# Designing a nanobody against L-2,4-diaminobutyric acid acetyltransferase

The target is L-2,4-diaminobutyric acid acetyltransferase from Gammaproteobacteria: MQSTSIEHKLLFRHPNKDDGVAIHRLIDACKPLDLNSVYNYLLLCTHFSSSCLVAELDGEIQGFVSGYIKPAQAGGDPEIFQSQDASSSSASTYFLWQIAIGAPLRGQGMGLRLIEQVLASASCAQVQALETSITPSNQASWALFRSFARQRQASLQSADWFSAAQLGGEHEPEHLLRISWA

The starting nanobody, numbered sequentially along its chain: EVQLLESGGGLVQPGGSLRLSCAASGRAFGLYVMGWFRQAPGKGREFVATILGFGAGTYYGDSVKGRFTISRDNSKNTAYLQMNSLRAEDTAVYYCAASDGPEIIISDPSSYEYWGQGTQVTVSS

Plausible as they seem, all structures and binding effects here are computed, not measured.

## Round 1

What does p.Leu31Ile/p.Leu52Met do in the binder's CDR1 and CDR2 loops?

Prediction: Computed binding goes down sharply. Binder Leu31 lay against target Arg113 and Glu116, while Leu52 grazed a hydrophobic target patch including Leu10 and Met110. Both swaps stay hydrophobic, so shape may matter, but the variant cannot be placed reliably.

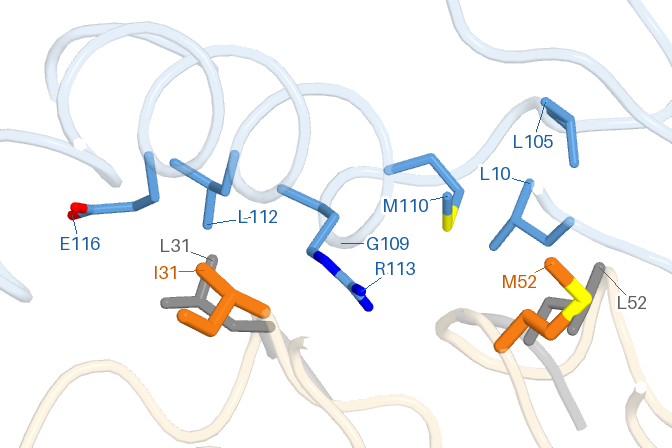
Close-up of p.Leu31Ile/p.Leu52Met, with old side chains gray, new ones orange, and target residues, including Met110 and Arg113, blue. Each close-up shows one of several predicted models, with close polar atoms joined by dashes; the description keeps to bonds found in a majority of the models.

## Round 2

How does p.Ala56Asp/p.Ile106Tyr, in CDR2 and CDR3, fare?

Prediction: The modelled interaction gets much weaker, and its geometry is uncertain. Binder Ala56 had no lasting contact, whereas Ile106 rested on target His8 and paired with its backbone. Either added charge or a bulky ring could interfere.

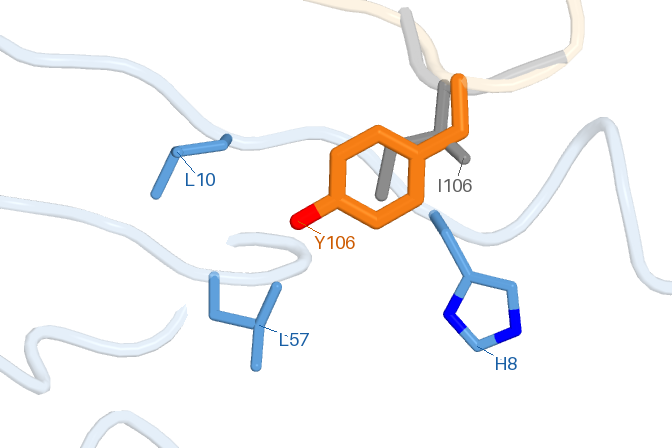
p.Ile106Tyr with target His8, Leu10 and Leu57.

## Round 3

What follows from p.Leu31Pro/p.Tyr59Phe?

Prediction: This pair is predicted to destabilize the complex greatly, leaving no dependable pose. Proline may distort the binder backbone that hydrogen-bonded to target Arg113. Phenylalanine removes the hydroxyl from CDR2's Tyr59, which leaned on target His8.

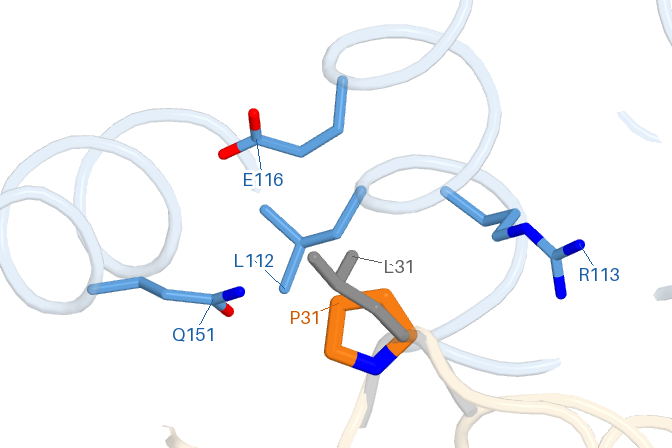
p.Leu31Pro with target Leu112, Arg113 and Glu116.

## Round 4

What about p.Leu31Phe/p.Ile104Thr?

Prediction: Predicted binding is far weaker, with the new contacts unresolved. Phenylalanine may crowd the target helix bearing Arg113. Threonine adds polarity where CDR3's Ile104 paired backbones with hydrophobic target Leu10.

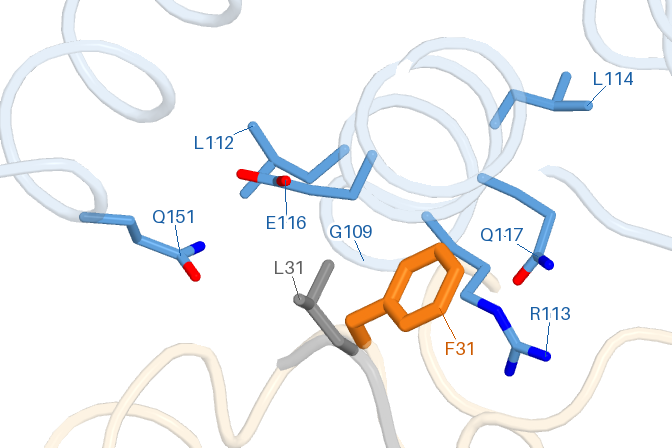
p.Leu31Phe laid onto the earlier pose, with target Arg113 and Glu116.

## Round 5

Suppose the pair is p.Leu52Lys/p.Ile104Thr instead?

Prediction: The nanobody is predicted to bind far more weakly. No clear arrangement emerges, but lysine's charge plausibly suits the hydrophobic patch around target Leu10 and Met110 poorly. Threonine could also contribute.

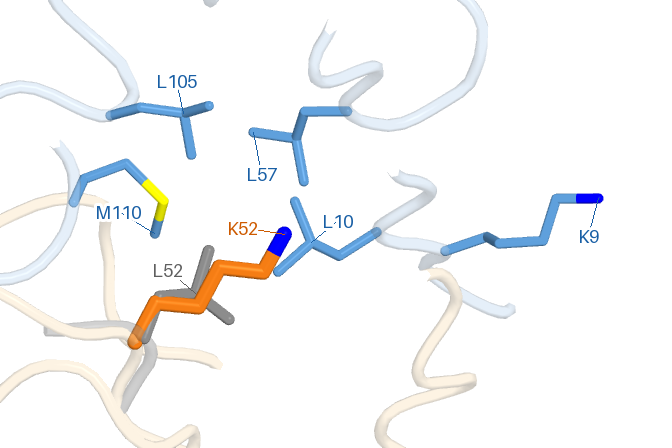
p.Leu52Lys laid onto the earlier pose, with target Leu10 and Met110.

## Round 6

How does p.Leu52Lys/p.Gly101Asn compare with the start?

Prediction: Computed binding goes down steeply, without a trustworthy pose. CDR3's Gly101 hydrogen-bonded to target Arg113 through its backbone. Asparagine might restrict that backbone, although the lysine remains equally suspect.

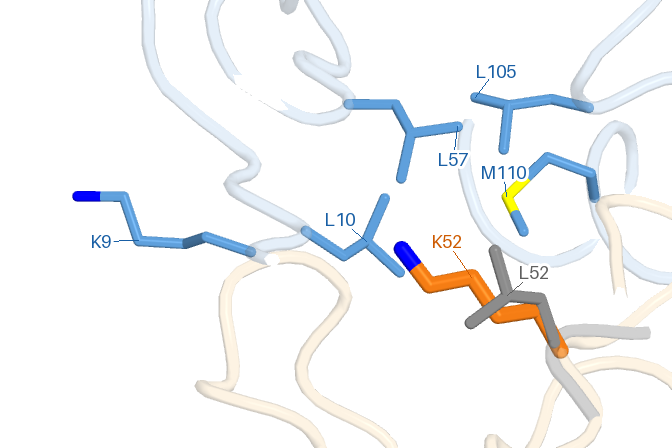
p.Leu52Lys overlaid on the earlier pose, with target Leu57 and Leu105.

## Round 7

What do the histidines of p.Gly30His/p.Tyr59His bring?

Prediction: Predicted binding is much weaker, and placement is doubtful. CDR1's Gly30 had no consistent contact, so added bulk might act through loop shape. Binder His59 would offer target His8 a smaller, more polar ring than tyrosine.

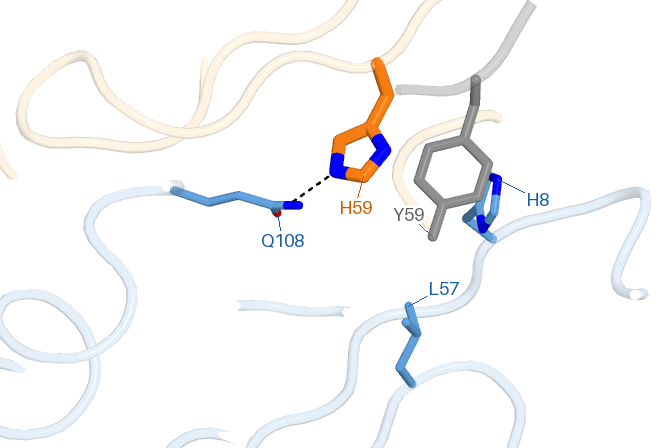
p.Tyr59His with target His8, Leu57 and Gln108.

## Round 8

Within CDR3, what does p.Asp100Asn/p.Ile105Thr change?

Prediction: The modelled interaction gets far weaker and yields no reliable structure. Binder Asp100 only brushed target Arg113 and Gln117, while Ile105 nestled against target Glu7 and Lys9. Losing either negative charge or hydrophobic surface might be responsible.

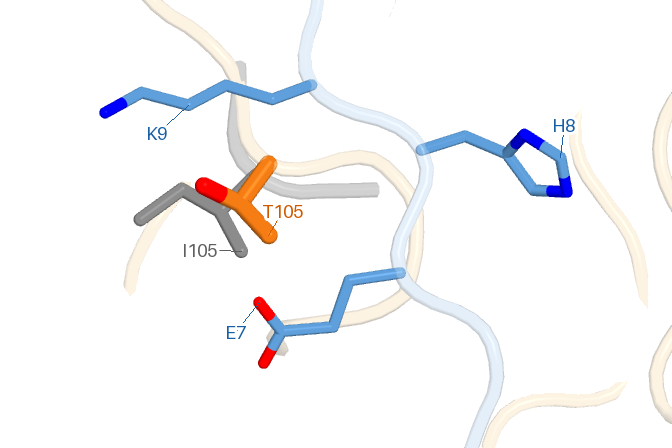
p.Ile105Thr with target Glu7, His8 and Lys9.

## Round 9

Where does p.Leu31Met/p.Gly101Asn lead?

Prediction: It is predicted to destabilize the complex severely. Both original binder residues made backbone hydrogen bonds to target Arg113. The swaps may disturb that shared anchor, though the variant's pose is too uncertain to tell.

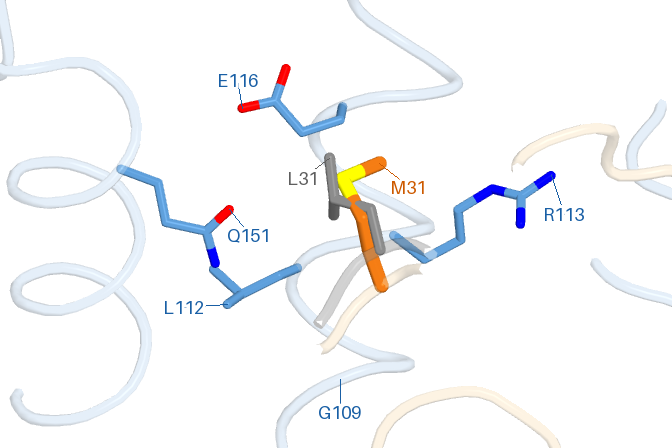
p.Leu31Met laid onto the earlier pose, with target Arg113 and Glu116.

## Round 10

What happens with p.Phe54Gly/p.Asp108Arg, in CDR2 and CDR3?

Prediction: Predicted binding is stronger, making this the best design so far. Binder Phe54 merely skimmed the target loop at 107–109, whereas Gly54 hydrogen-bonds to target Gln108, backbone to backbone, perhaps because it can approach more closely. Binder Asp108 had no steady partner, but positively charged Arg108 lies against target Glu7 and forms a salt bridge. Binder Ala28 also gains contact with target Gln151. Both swaps carry forward, their separate shares unknown.

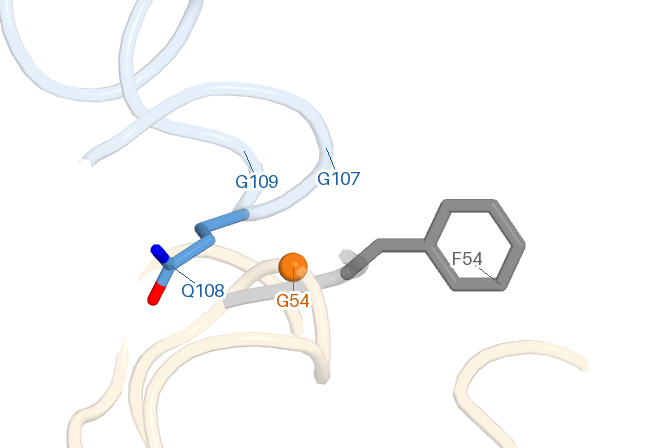
p.Phe54Gly with target Gly107, Gln108 and Gly109.

## Round 11

On this new background, what does p.Tyr59Met/p.Ile106Leu do?

Prediction: Computed binding goes down sharply. Both new residues still touch target His8, and binder Leu106 keeps the backbone hydrogen bond, so the contacts do not explain the loss.

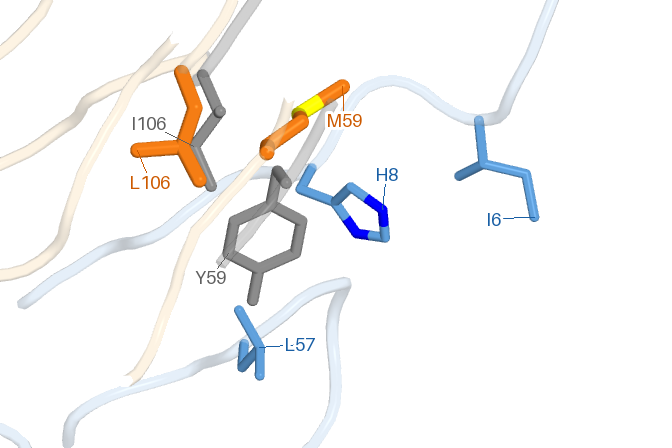
p.Tyr59Met/p.Ile106Leu with target Ile6, His8 and Leu57.

## Round 12

How does the complex respond to p.Gly54Ser/p.Tyr59Leu?

Prediction: The modelled interaction gets much weaker. Binder Leu59 still meets target His8, but Ser54 loses the bond to target Gln108. The nanobody shifts, and its Ala28, Leu31 and Asp100 lose contacts with target Gln151, Leu112 and Arg113, respectively. Glycine's backbone freedom may matter, though neither swap is tested alone.

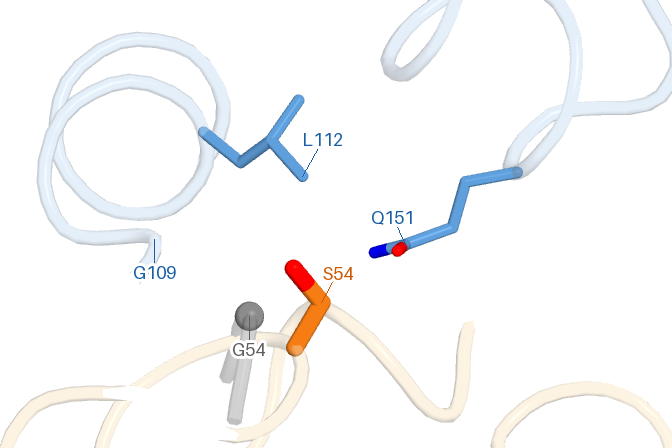
p.Gly54Ser, with the old binder laid onto the new pose, and target Gly109, Leu112 and Gln151.

## Round 13

And p.Tyr59Leu/p.Ile106His?

Prediction: This variant is predicted to bind far more weakly and has no convincing placement. Both replaced side chains pressed on target His8, which may favor their shapes, since other replacements at these positions also accompany large losses.

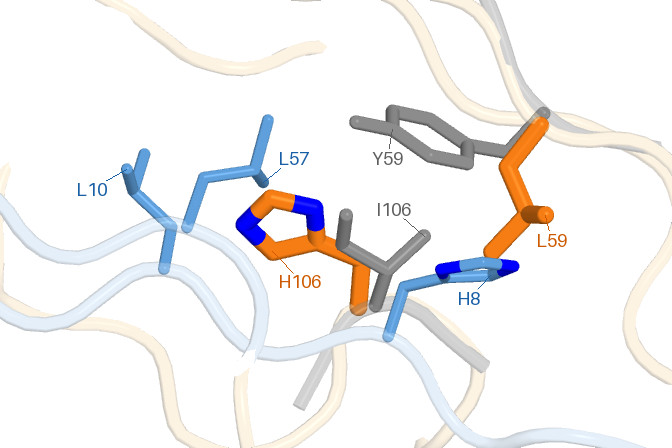
p.Tyr59Leu/p.Ile106His laid onto the earlier pose, with target His8, Leu10 and Leu57.

## Round 14

What comes of p.Ala28Gly/p.Gly57Leu, in CDR1 and CDR2?

Prediction: Computed binding goes up, and both swaps join the best design so far. Binder Gly57 lacked a lasting contact, but leucine there settles against target Gln108 and hydrogen-bonds to it through the backbone. Binder Gly28 only grazes target Gln151, where alanine sat snugly. The added grip on the target loop plausibly explains the gain, though the swaps are not separated.

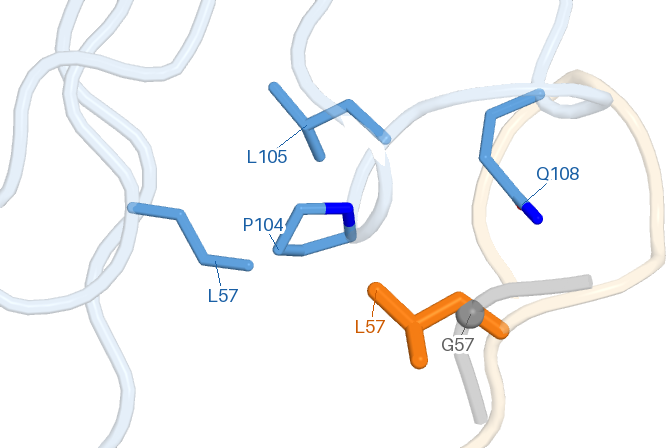
Binder p.Gly57Leu with target Pro104, Leu105 and Gln108.

## Round 15

What is the effect of p.Asp100Asn/p.Pro102Ala in CDR3?

Prediction: Predicted binding is about the same, so neither swap is kept. Binder positions 100 and 102 retain their backbone hydrogen bonds to target Arg113 and Phe12, which may explain the tolerance, and binder Ile104 gains packing against target Leu10. This casts suspicion on p.Ile105Thr in round 8, although the background differs.

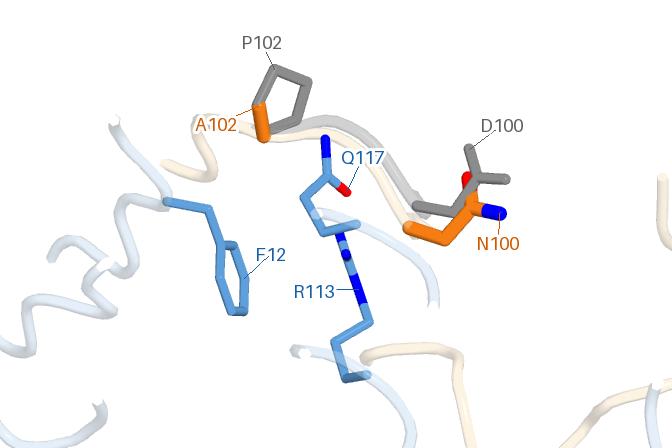
p.Asp100Asn/p.Pro102Ala with target Phe12, Arg113 and Gln117.

## Round 16

How does p.Ser99Thr/p.Ile104Val, also in CDR3, fare?

Prediction: Computed binding is essentially unchanged, and the swaps are not adopted. Binder position 99 still has no steady partner, and Val104 preserves the backbone bond to target Leu10. Like isoleucine, valine is hydrophobic and beta-branched, which generally suits strand pairing.

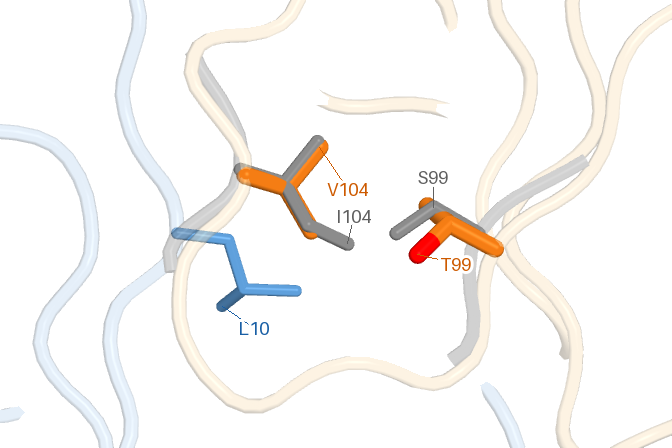
p.Ser99Thr/p.Ile104Val with target Leu10.

## The resulting design

The overall best carries p.Ala28Gly/p.Phe54Gly/p.Gly57Leu/p.Asp108Arg and is predicted to bind far more tightly than the start: EVQLLESGGGLVQPGGSLRLSCAASGRGFGLYVMGWFRQAPGKGREFVATILGGGALTYYGDSVKGRFTISRDNSKNTAYLQMNSLRAEDTAVYYCAASDGPEIIISRPSSYEYWGQGTQVTVSS

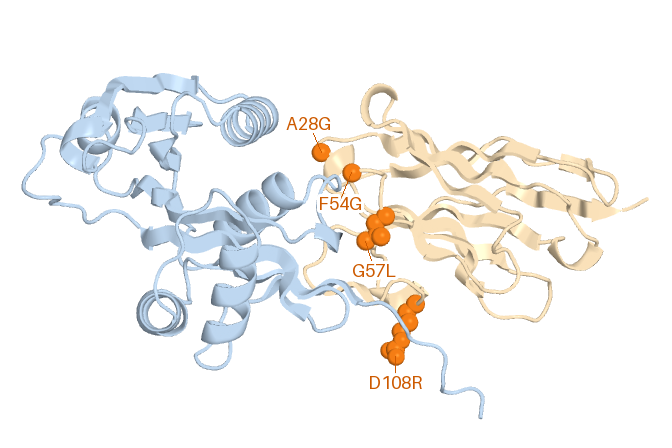
The final complex, with the target pale blue, the binder pale orange and changed side chains as orange spheres.

## What this target wants

The predictions favor a CDR3 whose positions 102, 104 and 106 pair backbones with target Phe12, Leu10 and His8. Alanine at 102 and valine at 104 appear tolerated. Alongside, binder Ile105 supplies hydrophobic packing, while acidic Glu103 and basic Arg108 complement target Lys9 and Glu7.

In CDR2, they favor flexible Gly54 and hydrophobic Leu57 at target Gln108, with Tyr59 against target His8. Binder Leu31 and the backbones at 100 and 101 hold the target helix around Arg113.

They discourage replacing binder Leu31, Leu52, Tyr59, Gly101 or Ile106, or putting polar threonine at 104 or 105. Each warning rests on paired swaps, so blame for any single position remains an inference.